# Minibinder variants against S-adenosylmethionine tRNA ribosyltransferase

The target is S-adenosylmethionine tRNA ribosyltransferase.

Target sequence: MAAAEDELRTTILRMTRERGPASSICPSDAARAVGGDGWRELMDDAREAARRLAREGAVEITQKGEVVDPDAAWRGPIRIRARDAS

Starting binder: SEEEYERAVEEARLEIKDSVIFMVSKASTVESAPESDWQYAEKVFVDFFRKFPEEVRRRILRDALREVARKTGDEKLAREIFEEAKRRGLKAAQ

Computed backbone of the complex, before any changes:
Amino acid sequence: MAAAEDELRTTILRMTRERGPASSICPSDAARAVGGDGWRELMDDAREAARRLAREGAVEITQKGEVVDPDAAWRGPIRIRARDAS
Amino acid sequence: SEEEYERAVEEARLEIKDSVIFMVSKASTVESAPESDWQYAEKVFVDFFRKFPEEVRRRILRDALREVARKTGDEKLAREIFEEAKRRGLKAAQ
């Protein structure tokens, strides 16, 4: 769990930085990049990695284009994007 | 504007794709998906059916389904969930 989450955090950072703040990924993009066909087993870890990155200010988590609280109990799919750097 | 329209098309494609991938990540069968997840997906499809002409809807749905099937690696379940959510949304939008 911890080792997979660390790899997912690194992958999320790389993928969101490649996309820039105007584009986003979903947790399954990172889970599939790390786990291939085993991506479903990584989805909880991917979502938790995204929460931790958002708490740290490294990414934003969105639903329907709106930034959401990383500590909230979200309902439905989320997306992850690079934070707008200034 | 044309740029705003194309962004709306892309957003719709992403919302449809995301709702189906979300359900595939949680369910092993169509029957195992909770009704609240179906209600979420239905709302996404209702909004979609109300925003676009039929030709544009067909293109968006084709592209969304292809991506969901490819990304999940479970084409059968992805297609089944996609078609059921579509059926529910179409019925509700009528």
């Amino acid at each position: 769990m911890a080792a997979a989450e660390d790899e997912l955090r690194t992958t999320i950072l790389r993928m969101t930085r490649e996309r820039g703040p105007a584009s986003s990924i979903c947790p399954s993009d990172a889970a599939r990049a790390v786990g291939g066909d085993g991506w479903r087993e990584l989805m909880d870890d991917a979502r938790e990695a995204a929460r931790r990155l958002a708490r740290e200010g490294a990414v934003e988590i969105t639903q329907k284009g709106e930034v959401v609280d990383p500590d909230a109990a979200w309902r439905g799919p989320i997306r992850i994007r690079a934070r707008d750097a200034s | 504007s044309e740029e705003e329209y194309e962004r709306a098309v892309e957003e719709a494609r992403l919302e449809i794709k995301d709702s189906v991938i979300f359900m595939v990540s949680k369910a092993s069968t169509v029957e195992s998906a909770p009704e609240s997840d179906w209600q979420y997906a239905e709302k996404v499809f209702v909004d979609f059916f109300r925003k676009f002409p039929e030709e544009v809807r067909r293109r968006i749905l084709r592209d969304a389904l292809r991506e969901v099937a490819r990304k999940t690696g479970d084409e059968k379940l992805a297609r089944e969930i996609f078609e059921e959510a579509k059926r529910r949304g179409l019925k509700a939008a009528q």

All structures and outcomes here are computed predictions, not experimental measurements.

## Helix 1 and the target's W39, P77 and R79

Step 1 makes L14F in binder helix 1, where the leucine has no steady contact with the target. The variant ranks far worse than the start and is dropped. It cannot be placed on the target with confidence. The lost leucine's contacts offer no explanation, though the larger ring may crowd its surroundings.

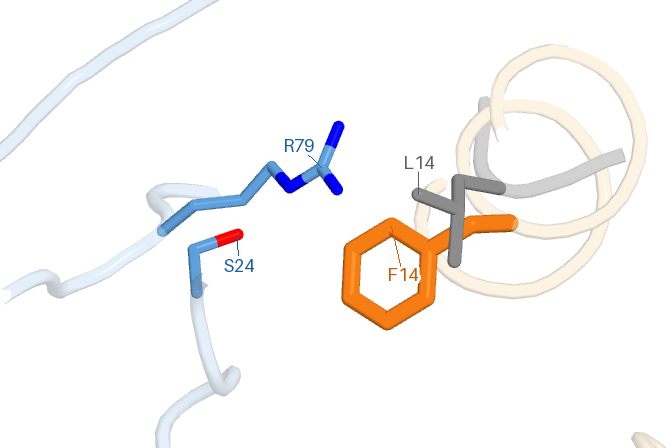
L14F near target S24 and R79, with the old side chain gray, the new one orange and target residues blue. These views use one predicted model apiece and draw its polar contacts as dashes; the text follows the consensus of the predictions, so the two can differ.

Step 2 makes F22L, also in helix 1, where the phenylalanine lies against the target's loop residues G76 and P77. The calculation strongly favors it, and it becomes the best design so far. L22 keeps both loop contacts, and binder I21 now rests on target W39. The smaller side chain probably lets the helix settle more closely while still covering the loop with nonpolar surface.

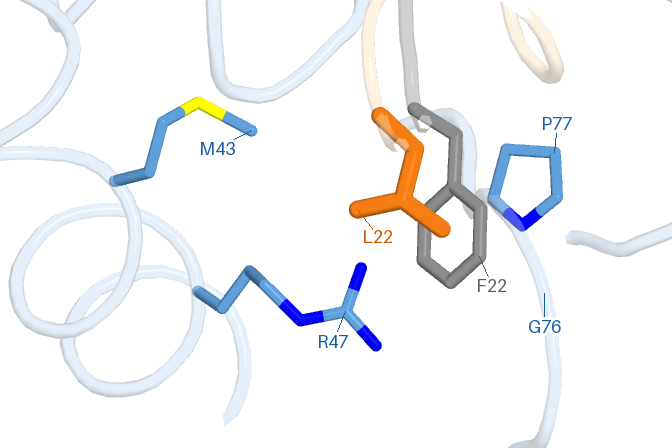
F22L with target M43, R47, G76 and P77.

Step 3 tries I21N+V24A. Both original residues lean on target W39, and V24 also has a backbone hydrogen bond to target R40. The pair ranks far worse and is discarded. No reliable binding arrangement emerges. A polar amide and a lone methyl group presumably cover the tryptophan poorly, but their effects cannot be separated.

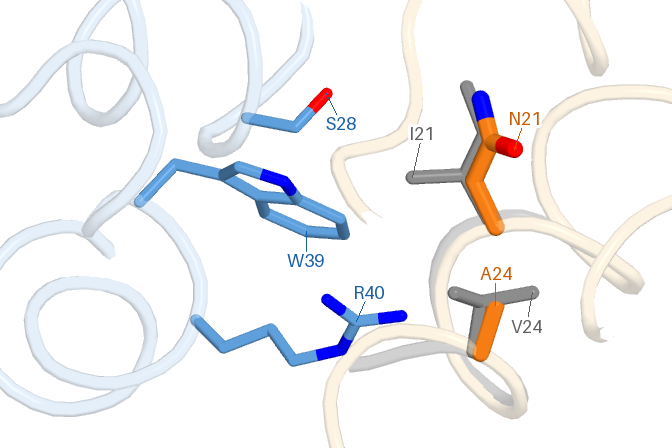
I21N+V24A laid onto the earlier design's pose, with target S28, W39 and R40.

Step 4 makes D18G+S19N. Binder D18 sits against target P77 and forms a salt bridge with R79, while binder S19 only grazes that proline. The combination is computed to be very unfavorable and is set aside. The binder's placement becomes uncertain. Loss of the salt bridge is a plausible cause, although glycine may also loosen the helix and the asparagine may contribute.

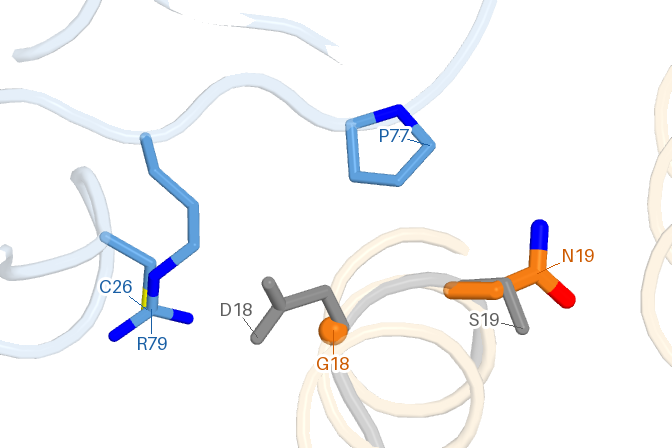
D18G+S19N overlaid on the earlier design's pose, with target C26, P77 and R79.

## Helices 1 to 3 and the target's loops

Step 5 makes V68A in helix 3, at a position without a persistent target contact. It ranks better and is carried forward with F22L. The alanine makes no steady contact either, so the interface does not explain the gain; a change in the binder's internal packing is one possibility.

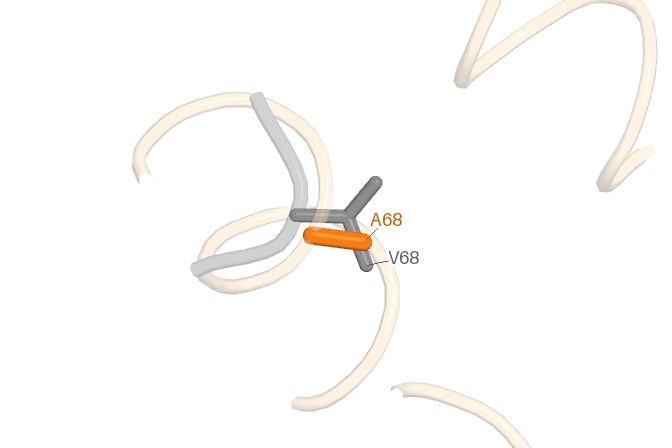
V68A, with no target residue close enough to draw.

Step 6 pairs V24W+S36Y. Binder V24 touches target W39 and makes its backbone bond to R40, while S36 in binder helix 2 hydrogen-bonds to target R75. The calculation strongly disfavors the pair, and neither substitution is kept. W24 retains the valine's contacts and adds packing against target R40, Y36 lies on target R75 without the hydrogen bond, and binder L22 reaches target R47.

Meanwhile, target W39 loses its packing with binder S25 and its backbone hydrogen bond with binder T72, and binder K43 is no longer near the like-charged target K64. The bulky rings seem to gain local contacts at the expense of the fit around W39.

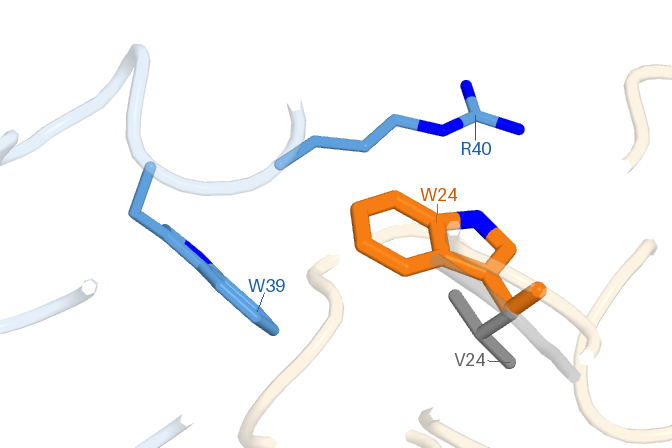
V24W beside target W39 and R40.

Step 7 makes E15G+L22G in helix 1. E15 lies against target K64, and L22 covers target G76 and P77. This variant ranks far worse, leaving the best design so far unchanged. The prediction finds no dependable pose. Two glycines remove both contacting side chains and probably make the helix less stable.

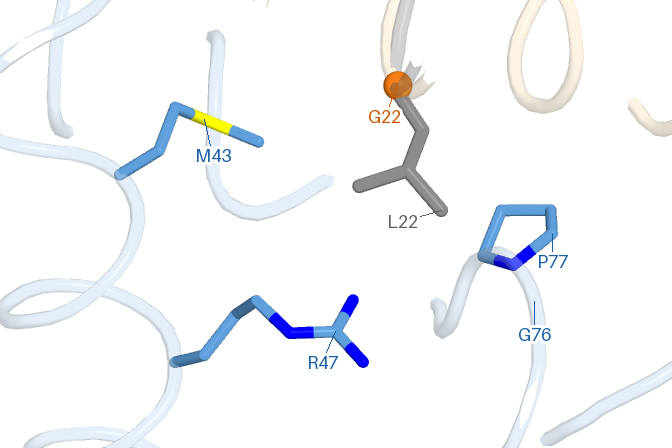
L22G laid onto the earlier design's pose, with target M43, R47, G76 and P77.

Step 8 tries S36A+D47E in helix 2, where S36 hydrogen-bonds to target R75 and D47 just brushes target K64. The ranking is about the same, and the pair is not adopted. A36 hardly reaches R75, whereas the longer E47 forms a salt bridge with K64, and binder K43 no longer sits close to that lysine. The gains and the loss may cancel, or these contacts may simply matter little.

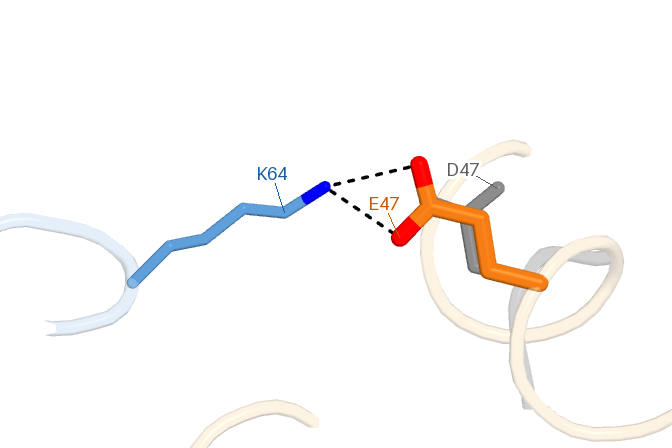
D47E beside target K64.

Step 9 makes E54R+A69L in helix 3, where neither residue consistently meets the target. The pair is computed to be favorable and joins the best design so far. Neither new side chain gains a steady target contact. The benefit may arise within the binder, and it cannot be assigned to either substitution.

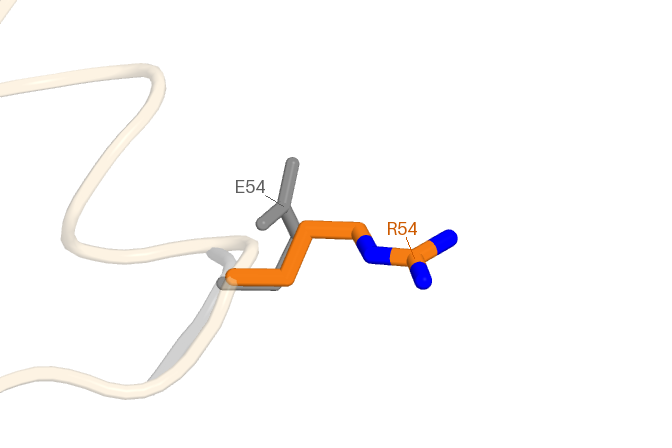
E54R, with no target residue within drawing distance.

## Helix 1 charges facing the target's R79 and K64

Step 10 makes K17M, replacing a lysine whose positive charge lies close to that of target R79. The calculation is essentially indifferent, so K17 stays. The methionine touches R79 only lightly. Since removing the charge brings no clear benefit, the repulsion is probably weak, perhaps because a flexible lysine can turn toward water.

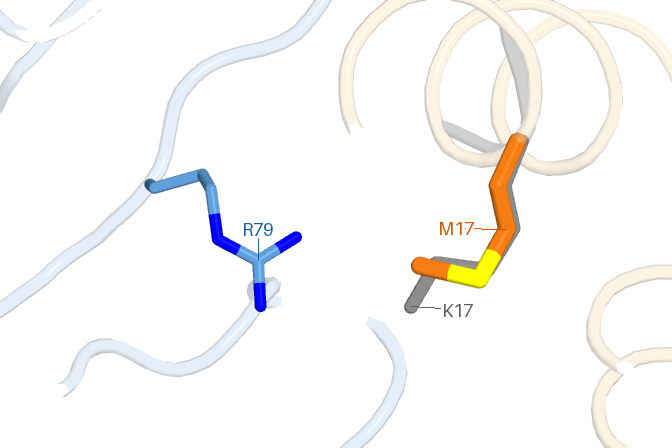
K17M beside target R79.

Step 11 makes D18S, changing the aspartate that contacts target P77 and pairs with R79. It ranks far worse and is dropped. The binder adopts a different pose, with S18 only skimming target E7, T11 and A33. A short, neutral serine cannot form the salt bridge, which suggests that the aspartate helps fix the binder at its site.

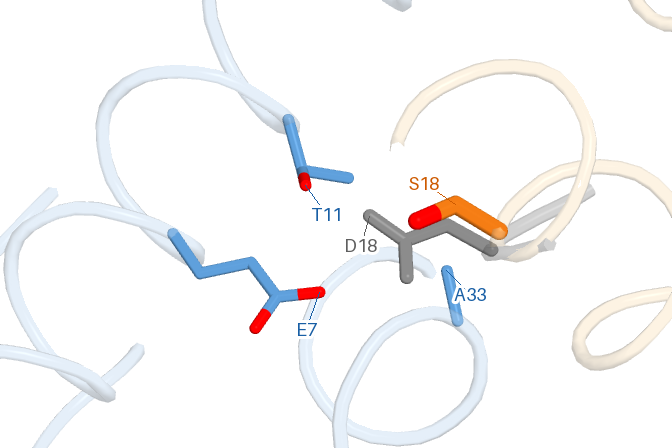
D18S with target E7, T11 and A33, the old binder laid onto the new pose.

Step 12 combines E11Q+W38M. E11 in helix 1 makes glancing contact with target K64 and G65, and W38 in helix 2 has no regular partner on the target. The calculation favors the pair, and both are carried forward. Q11 now packs against K64, while M38 still has no steady target contact. The closer fit at the lysine may help, but so may an internal effect of the methionine.

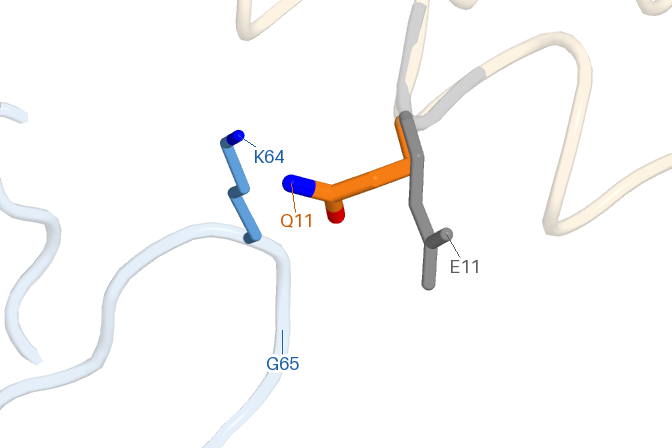
E11Q with target K64 and G65.

## The target's helical face and the neighboring R79

Step 13 makes T72L+L77Q. T72 in helix 3 rests on target W39 and makes a backbone hydrogen bond to it; L77 in helix 4 lightly touches target R40. The result is strongly disfavored and is not kept. L72 still meets W39, but the hydrogen bond is gone, Q77 has no steady target contact, and the pose shifts.

The losses spread: binder V24 leaves target W39, binder Y40 leaves target K64, and binder D74 loses its salt bridge to target R40. Either substitution could disturb the turn between helices 3 and 4 that positions D74.

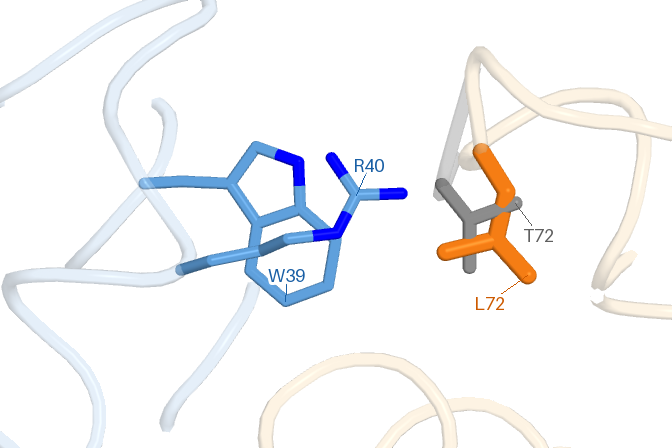
T72L with target W39 and R40.

Step 14 tries K17E+S25D in helix 1. K17 is near target R79, and S25 fits against target W39 and M43. The variant ranks far worse and is discarded. D25 keeps the serine's packing and adds a salt bridge to target R47, but E17 forms no steady pairing with R79, and binder Y40 loses target K64. Placing a carboxylate beside nonpolar side chains may cost more than the new bridge returns, though K17E could also be responsible.

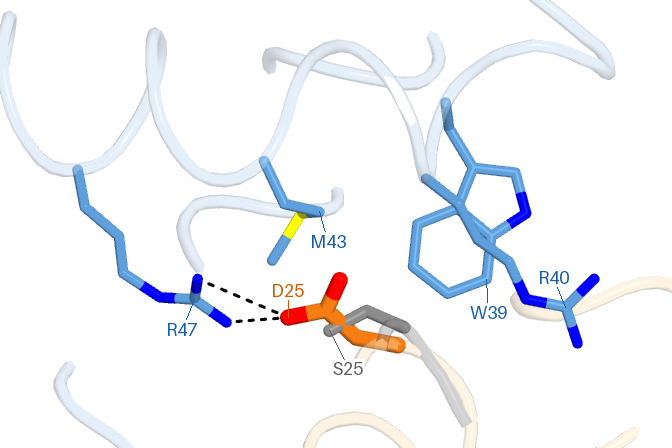
S25D among target W39, R40, M43 and R47.

Step 15 makes D18L. In the best design so far, the aspartate lies against target C26 and P77 and bridges to R79. Leucine is computed to be very unfavorable, so D18 remains. The variant has no confidently predicted placement. Roughly similar in shape to aspartate but uncharged, leucine fares as poorly as serine, pointing to the negative charge as the likely requirement.

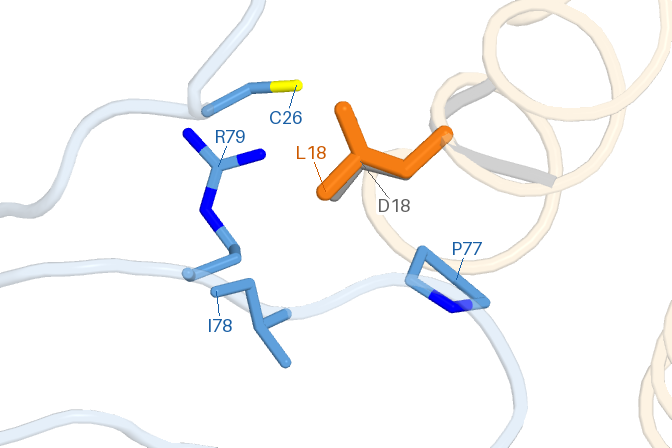
D18L overlaid on the earlier design's pose, with target C26, P77, I78 and R79.

Step 16 makes R70E in helix 3, where the arginine has only marginal contact with target R32. The variant ranks about level with the best design so far and is not taken up. E70 finds no lasting partner on the target. This position is probably too peripheral for a charge reversal to matter.

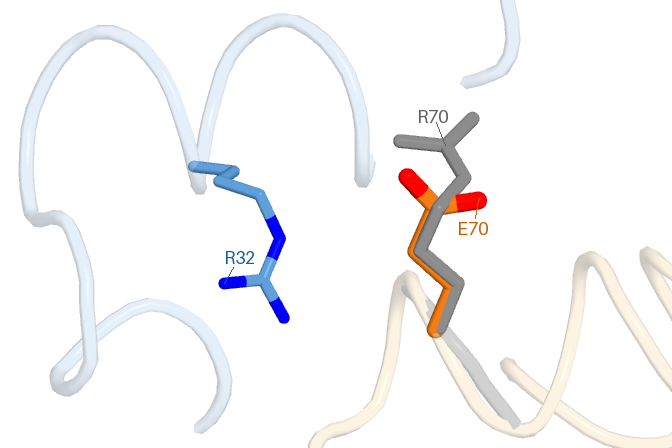
R70E near target R32.

Step 17 makes D74Q in the loop after helix 3, where the aspartate forms a salt bridge with target R40. The calculation disfavors it by a wide margin, and it is dropped. No trustworthy pose is predicted. Glutamine can form hydrogen bonds, but it is longer and neutral, so the ion pair appears to be an important anchor.

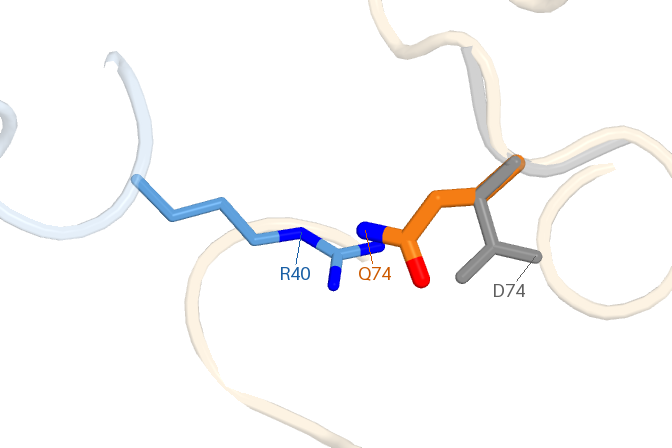
D74Q laid onto the earlier design's pose, with target R40.

Step 18 makes K17M+F48V. K17 sits near the like-charged target R79, and F48 in helix 2 has no steady target contact. The ranking hardly moves, and neither substitution is retained. M17 again only brushes R79, and V48 gains no steady contact. Because K17M alone is neutral in step 10, F48V also seems tolerated.

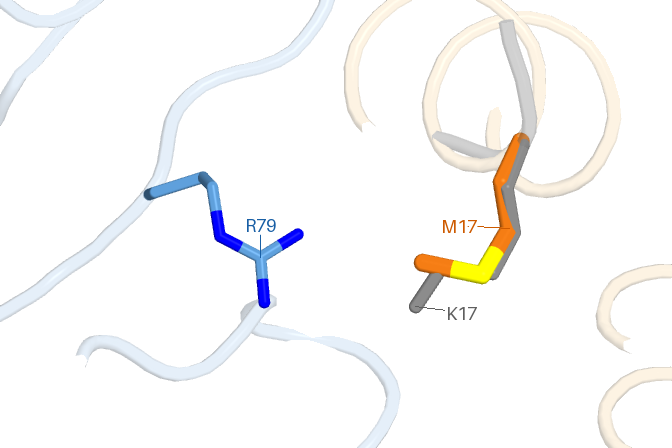
K17M shown with target R79.

Step 19 makes I21F in helix 1, where the isoleucine presses against target W39. It ranks far worse, and I21 stays. The binder can no longer be positioned with confidence. Phenylalanine is also nonpolar, so the likely problem is shape, with a rigid ring too large for the space beside the tryptophan.

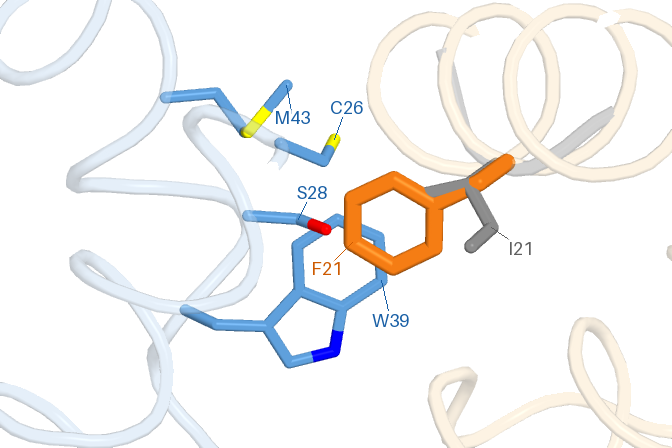
I21F overlaid on the earlier design's pose, with target C26, S28, W39 and M43.

## The whole interface

The best design overall comes from step 12 and carries E11Q+F22L+W38M+E54R+V68A+A69L. It ranks far better than the start, and its interface is predicted with confidence.

Final binder: SEEEYERAVEQARLEIKDSVILMVSKASTVESAPESDMQYAEKVFVDFFRKFPREVRRRILRDALREALRKTGDEKLAREIFEEAKRRGLKAAQ

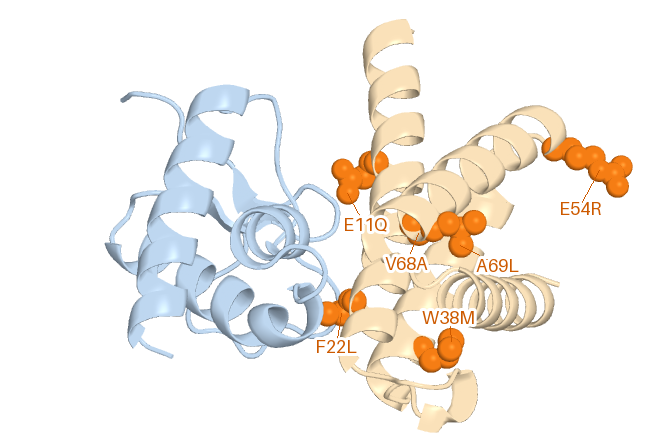
The final complex, with the target pale blue, the binder pale orange and side chains that differ from the start as orange spheres.

The predictions favor two acidic anchors on the binder: D18 facing target R79, and D74 facing target R40. Every neutral replacement tried at either position ranks far worse.

They also favor medium-sized aliphatic side chains along helix 1, with I21 and V24 on target W39 and L22 on target G76 and P77. At both 21 and 22, the aliphatic residue ranks far above phenylalanine. Binder S25 and T72 complete the fit around W39, and small, uncharged residues appear suitable there, although the evidence for these two positions and for V24 comes only from paired substitutions.

Further modelled contacts surround this center. Binder Q11 and E15 meet target K64, binder L14 lies on target R79, binder Y40 spans target K64 and R75 to P77, and binder K71 pairs with target D29. Some gains involve binder positions 54, 68 and 69, which have no steady target contact, so the supporting helix is worth varying too.

The predictions argue against removing either anchor charge, putting glycines in the contact helix, or placing large aromatic rings at binder positions 14, 21, 22 and probably 24. Variants that add a salt bridge or remove a nearby like charge rank no better. What the calculations favor most is keeping the two aspartates paired and the nonpolar face closely fitted to the target's W39 and P77.